Designing a small helical binder for ribosomal protein bS6

The target is bS6, a protein of the small ribosomal subunit, from a Nitrospirota bacterium. The binding site spans a face of its beta sheet and the neighboring loops.

Target sequence: MPQDYETLYIIKADLPDEDIDKEIESITKLVEPEEGASIIELNKWGKKRLAYSIKKQRYGFYVLLRFTAGSDVPGKLTRHFRFNENILKGIVVIYDHAAGREIEVVEKKPVTPAPAEESKSADTSNNEA

Starting binder, 63 residues in three helices: QEREERRRRYLRYRRIAEALDAKLERNGSLSPREQRTFLYALIGMAQYSQEYPEEYRYLLELQ

In silico complex, binder last:
Amino acid sequence: MPQDYETLYIIKADLPDEDIDKEIESITKLVEPEEGASIIELNKWGKKRLAYSIKKQRYGFYVLLRFTAGSDVPGKLTRHFRFNENILKGIVVIYDHAAGREIEVVEKKPVTPAPAEESKSADTSNNEA
Amino acid sequence: QEREERRRRYLRYRRIAEALDAKLERNGSLSPREQRTFLYALIGMAQYSQEYPEEYRYLLELQ
Repeated sequence: MPQDYETLYIIKADLPDEDIDKEIESITKLVEPEEGASIIELNKWGKKRLAYSIKKQRYGFYVLLRFTAGSDVPGKLTRHFRFNENILKGIVVIYDHAAGREIEVVEKKPVTPAPAEESKSADTSNNEA
Repeated sequence: QEREERRRRYLRYRRIAEALDAKLERNGSLSPREQRTFLYALIGMAQYSQEYPEEYRYLLELQ
């Protein structure tokens, strides 16, 4: 049975935009070559300064890809990440919809924060001015 | 308070990602649980850098 996966990969940011797009297309074709496979979400987060050095690079191009595929695809993808010198880092895991899709519910219960006498309470995570 | 909370969360993610990356480089592999933790730490860091670019830049300069 197909399964949902999630991968984050980081491409060398000093490549021309065309080559970055080519890398993304190659990875997408790798996970989508067969019927029953599909892209759930492809998010090009773009060039970012790395928080720590990876392969002596200070910048990387981040891509988040969520997809449905057969169980042999994570291994193929991991191997592609390993052998491709343009990929600084790549990780693929089973996509856990509960953990990977947690969205802060803006529908907070509007309860009054009561220092001592307030009858309604619910602290909200709000900005302080 | 919100700002301090997201800052603390980012710094925790960064520490985790660095530690797991170092373990991966040393051992050649991570457990499935460690892989998931590493991925979500990297995702959280990237989201922070995207939503709060000036805060991110500041924290990078403190390194």

On the target, L8, W45, Y62, I91 and V93 offer a largely nonpolar surface, bordered by E6, K89 and the stretch from K48 to Y52. All structures and outcomes here are computed, with each effect coming from a comparison of predicted interfaces rather than from measurement. Every edit is in the binder, and each mutant is compared with the reference, the best design so far.

Problem: What happens with E to W at position 25 and L to R at position 39? E25 forms a salt bridge with target K89, while L39 rests on target E6, L8, I91 and V93.

Solution: The pair is computed to be strongly unfavorable, and the binder cannot be placed reliably. Losing a charge pair and pushing arginine into a greasy patch could both contribute.

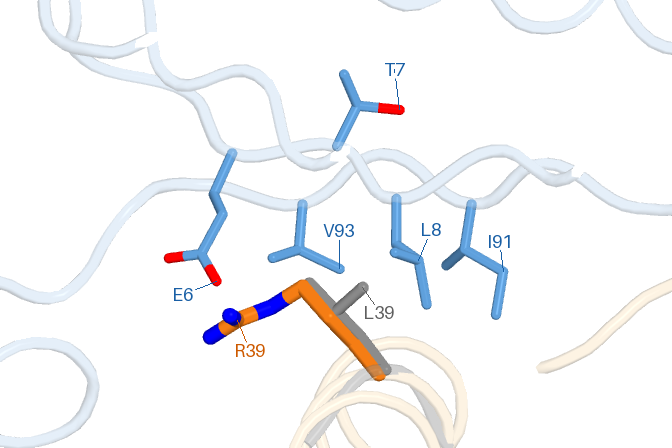
L39R overlaid on the reference pose near target E6, L8, I91 and V93, with the old side chain gray, the new one orange and target residues blue. Dashes in these pictures mark polar contacts in a single prediction; some don't hold up in repeat predictions, and the text doesn't count them.

Problem: How does the binder fare with A to E at position 17, Y to F at position 56 and L to I at position 60? A17 grazes target Y52. Y56 hydrogen-bonds to the backbone of target R49 and A51, and L60 lies against both.

Solution: It scores far below the reference. E17 engages target Y52 and K89, but binder E25 loses its salt bridge. I60 keeps the leucine's partners, whereas F56, lacking a hydroxyl, gives up the backbone bonds, a plausible cost.

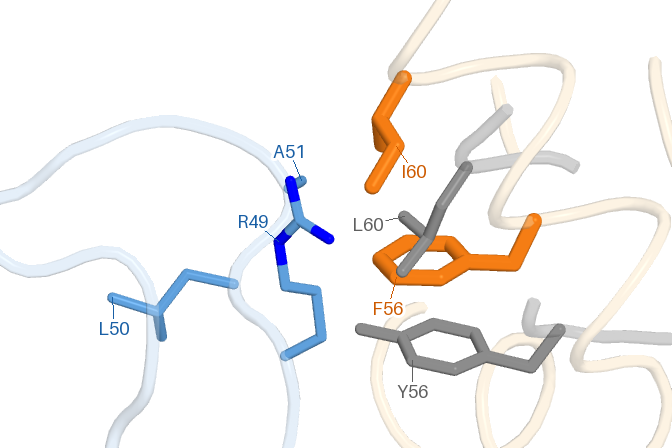
L60I and Y56F beside target R49, L50 and A51.

Problem: What about E to Q at position 25 with Y to H at position 40? E25 pairs with target K89, and Y40 only brushes target E6, A99 and G100.

Solution: The result is computed to be very unfavorable. H40 hydrogen-bonds to target E6, but Q25 holds no lasting contact, and the shifted binder loses the bond from Y56 to target A51. Neutral glutamine probably cannot replace the acid's attraction to lysine.

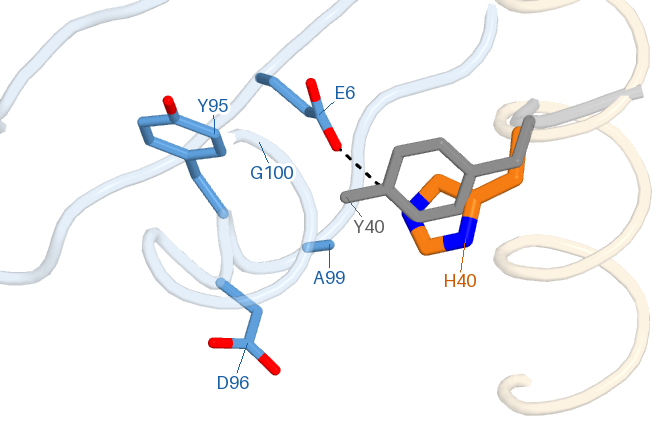
Y40H near target E6, A99 and G100.

Problem: What follows from E to V at position 18 and Q to E at position 50? E18 leans on target Y52, and Q50 hydrogen-bonds to target K48.

Solution: This mutant scores above the reference and replaces it, so both edits carry forward. V18 still meets target Y52, E50 makes a salt bridge with target K48, and a shift brings binder M45 against target A51. A nonpolar neighbor for the ring and an acid for the lysine both make sense, though their contributions cannot be separated.

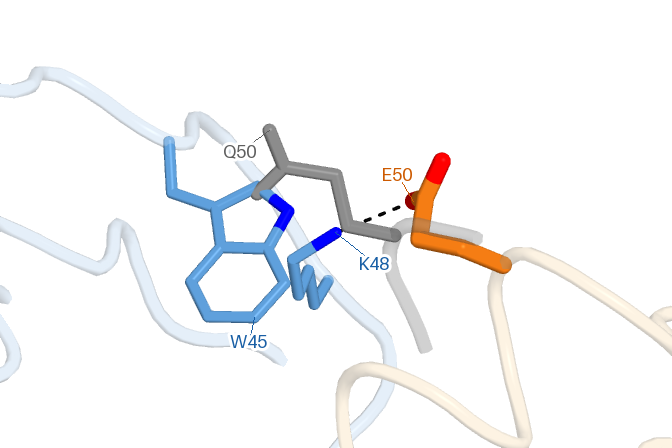
Q50E beside target W45 and K48.

Problem: How do F to M at position 38 and A to R at position 46 compare? F38 covers target K89 and I91, and A46 nestles against target W45, K48 and Y62.

Solution: Together they fall far below the reference. M38 keeps the same partners, while R46 bonds to the backbone of target W45 but leaves K48. The binder moves and its E25 salt bridge breaks, perhaps because arginine is too bulky for the alanine's space.

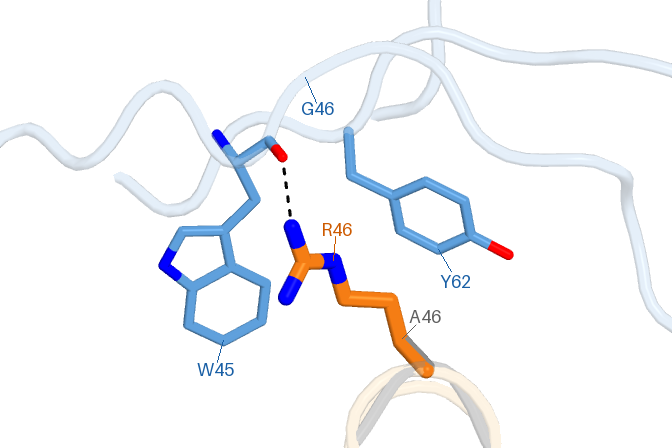
A46R near target W45, G46 and Y62, with the old binder overlaid on the new pose.

Problem: What is the effect of R to H at position 9 and Y to D at position 56? R9 has no regular partner, while Y56 lies along target R49 and bonds to the backbone there and at A51.

Solution: The effect is computed to be heavily unfavorable. H9 is also unengaged. D56 forms a salt bridge with target R49, but the backbone bonds vanish and binder E25 loses target K89 as the pose changes. A short acid seems a poor substitute for tyrosine's reach and surface.

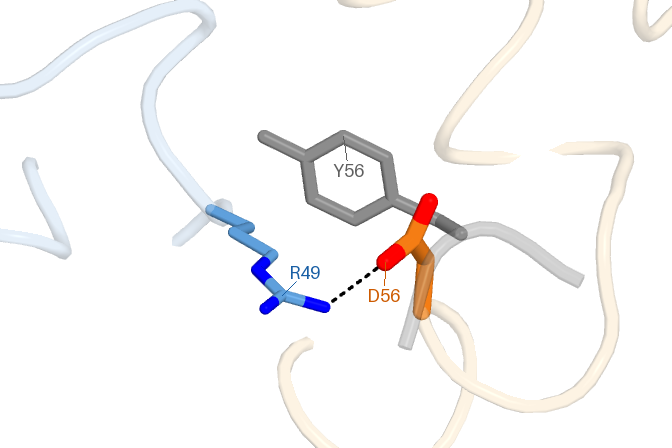
Y56D beside target R49, with the old binder overlaid on the new pose.

Problem: What comes of D to N at position 21 and S to N at position 49? D21 touches and hydrogen-bonds to target Y52 and pairs with target K89. S49 now just skims target K48.

Solution: The mutant scores well below the reference, with no trustworthy placement. Asparagine keeps aspartate's shape without its charge, so the missing salt bridge is a reasonable suspect.

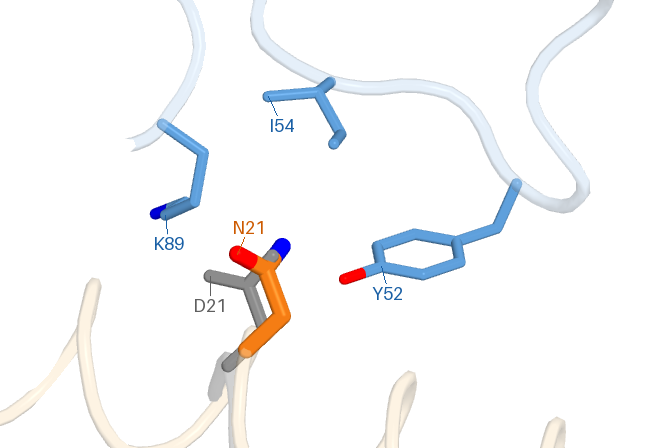
D21N overlaid on the reference pose near target Y52, I54 and K89.

Problem: What if F to L at position 38 accompanies L to F at position 60? F38 sits on target K89 and I91, and L60 on target R49 and A51.

Solution: The exchange is computed to be very unfavorable. L38 retains only target I91, and F60 trades target R49 for L50. The binder shifts, losing polar links from its D21, E25 and Y56. Side-chain shape appears to matter even when the chemistry stays nonpolar.

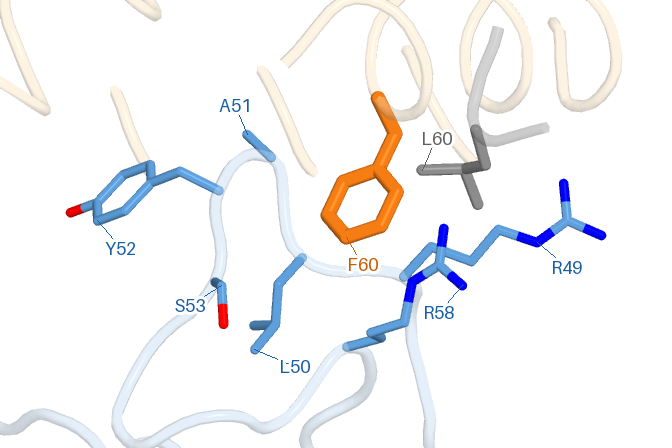
L60F beside target R49, L50 and A51.

Problem: How does D to N at position 21 do alongside E to H at position 51? D21 links target Y52 and K89, while E51 makes no consistent contact.

Solution: This scores far below the reference, and its position on the target is uncertain. D21N has now lost with two different companion edits, which suggests, without isolating it, that the charge matters.

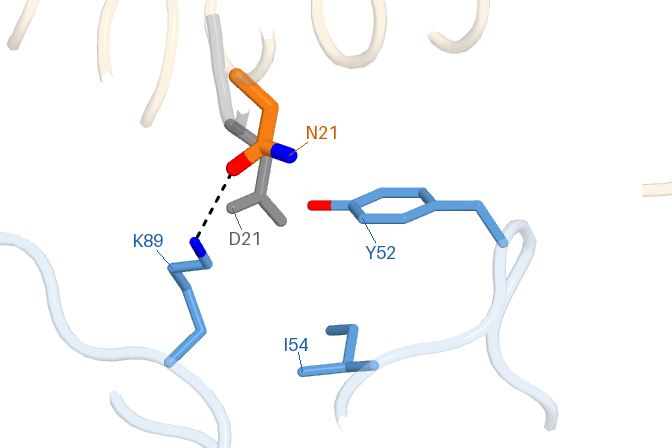
D21N near target Y52, I54 and K89.

Problem: What results from R to I at position 36, L to E at position 39 and E to R at position 50? R36 bonds to the backbone of target I94, L39 contacts target E6, L8 and V93, and E50 pairs with target K48.

Solution: The combination is computed to be strongly unfavorable and yields no dependable pose. Isoleucine cannot make the side-chain hydrogen bond, and the other edits would put like charges together, so each may be costly.

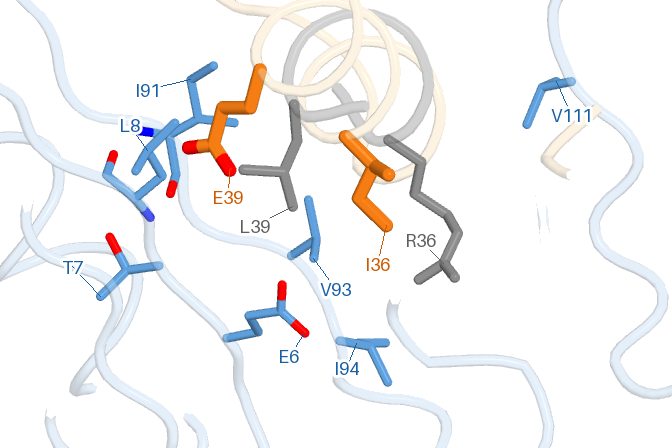
L39E and R36I overlaid on the reference pose near target E6, L8, V93 and I94.

Problem: Where do F to L at position 38, L to R at position 39 and A to E at position 46 lead? F38 meets target K89 and I91, L39 meets E6, L8 and V93, and A46 meets W45, K48 and Y62.

Solution: They lead far below the reference, with no clear docking arrangement. Burying charged groups against the largely nonpolar sheet is a likely cause.

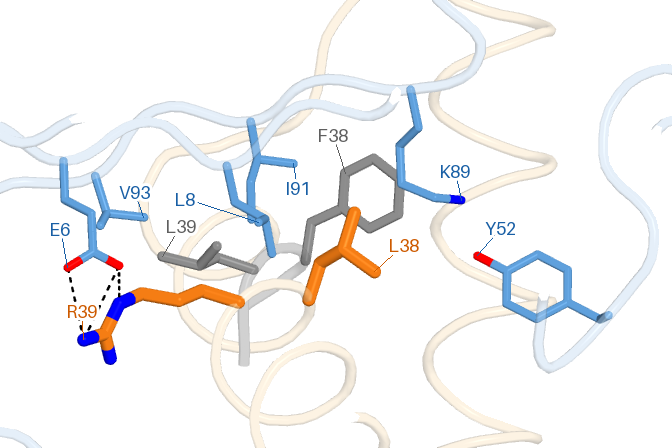
L39R and F38L near target E6, L8, K89, I91 and V93.

Problem: What about V to L at position 18, L to N at position 39 and Y to S at position 52? V18 touches target Y52, and L39 touches target E6, L8 and V93. The binder's own Y52 has no stable target contact.

Solution: These edits are computed to be very unfavorable. L18 keeps its partner and S52 stays unengaged. N39 hydrogen-bonds to target E6 and touches I91 and V93 but leaves L8, while the displaced binder loses polar links from D21 and E25. Even an uncharged polar group seems ill-suited to position 39.

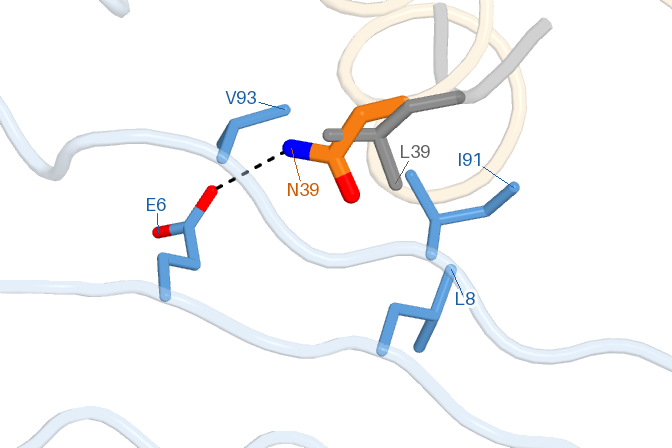
L39N among target E6, L8, I91 and V93.

Problem: What happens with E to K at position 25 and R to D at position 33? E25 pairs with target K89, and R33 lightly touches target V111.

Solution: The mutant scores below the reference. Neither new residue holds onto the target, and binder A17 and E50 lose some packing. Lysine cannot pair with target K89, which probably explains part of the drop.

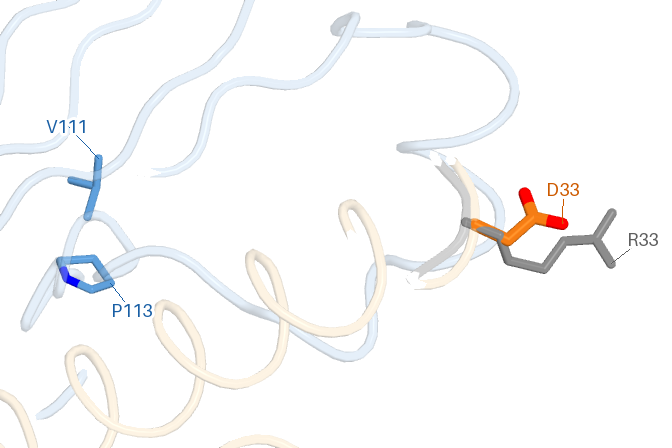
R33D near target V111 and P113.

Problem: How does the binder respond to Q to S at position 35, Y to F at position 48 and R to E at position 57? Q35 grazes target I91, V92 and V93, while Y48 and R57 have no persistent target partners.

Solution: The set is computed to be favorable, and this mutant becomes the reference with all three edits. S35 remains marginal and F48 unengaged, but the pose adjusts and both E57 and binder E61 form salt bridges with target R49. Turning repulsion into attraction likely helps, although no mutant tests that edit alone.

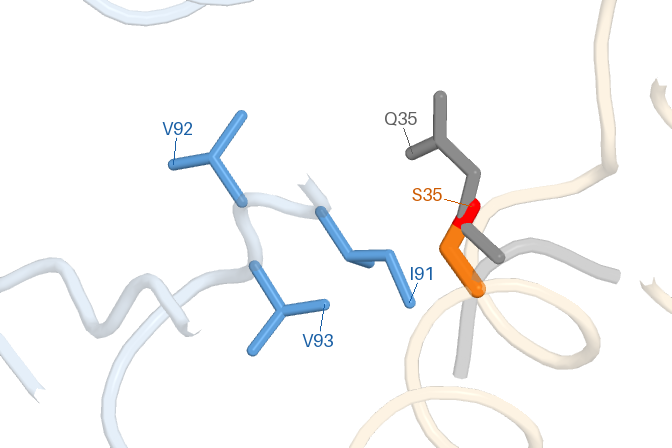
Q35S beside target I91, V92 and V93.

Problem: What follows from G to S at position 28, Q to Y at position 47 and L to F at position 60? G28 is just within reach of target R82, Q47 rests on target W45, and L60 on target R49 and A51.

Solution: The mutant lands far below the reference. S28 and F60 keep the old partners, Y47 adds target E104, E107 and K108, and the shifted first helix also reaches target E107. These contacts do not explain the loss.

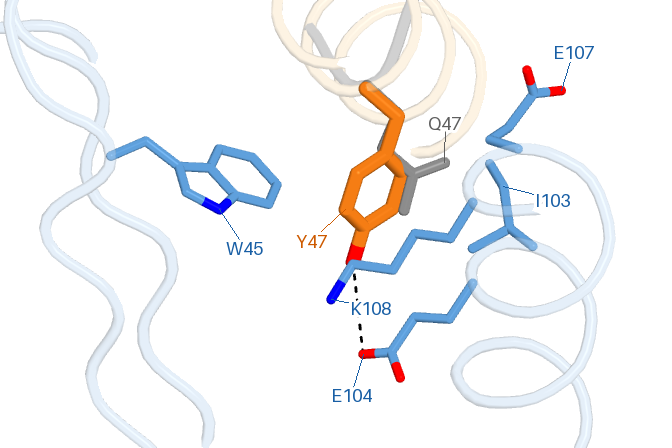
Q47Y near target W45, E104, E107 and K108, with the old binder overlaid on the new pose.

Problem: What is the effect of R to M at position 36 and Y to V at position 56? R36 lies on target V93 and bonds to the backbone of I94. Y56 lies on target R49 and bonds to the backbone of R49 and A51.

Solution: The pair is computed to be unfavorable. Both replacements keep the packing but lack the backbone bonds, which probably help position the binder. As it moves, its E57 gains a bond to target Y59, but its Y40, E61 and Q63 lose polar contacts.

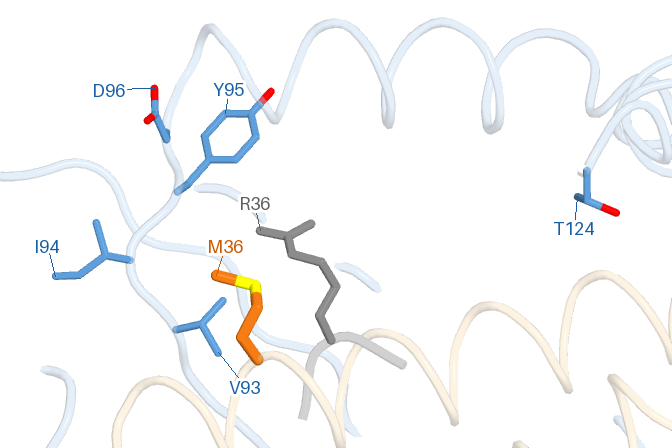
R36M beside target V93 and I94.

Problem: What comes of Y to M at position 10 and M to Y at position 45? Y10 brushes target A51, and M45 presses against it.

Solution: This mutant scores far below the reference. M10 has no lasting contact and Y45 still meets target A51, but the binder shifts, breaking links from its Y56 to target A51 and its E61 to target R49. The rigid ring may crowd this loop.

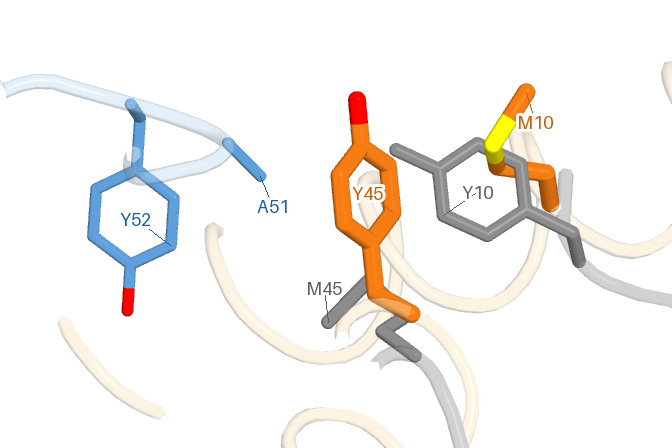
M45Y and Y10M near target A51 and Y52.

The best design overall carries E18V, Q35S, Y48F, Q50E and R57E. It scores far above the start, with a confidently predicted interface.

Final binder: QEREERRRRYLRYRRIAVALDAKLERNGSLSPRESRTFLYALIGMAQFSEEYPEEYEYLLELQ

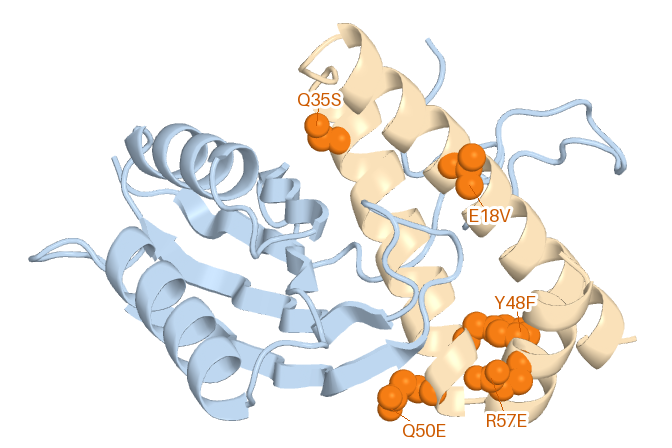
The final complex, with the target pale blue, the binder pale orange and side chains that differ from the start as orange spheres.

Every mutant combined edits, so the lessons for individual positions are inferences. At the center, the predictions favor well-fitted nonpolar binder residues: F38 and L39 over the target's L8, I91 and V93 patch, and a small A46 against target W45 and Y62. Along the target's loop, they favor V18 beside Y52, with M45 and L60 against A51.

Around that center, the predictions favor acids facing the target's basic residues: D21 and E25 for K89, E50 for K48, and E57 and E61 for R49. They also favor keeping binder Y56 and R36, which hydrogen-bond to the target's backbone. The things to avoid are polar or charged residues at binder position 39, extra bulk at 45, 46 or 60, and any loss of those acids or backbone bonds. A new contact is no guarantee of better predicted binding, especially when established ones give way.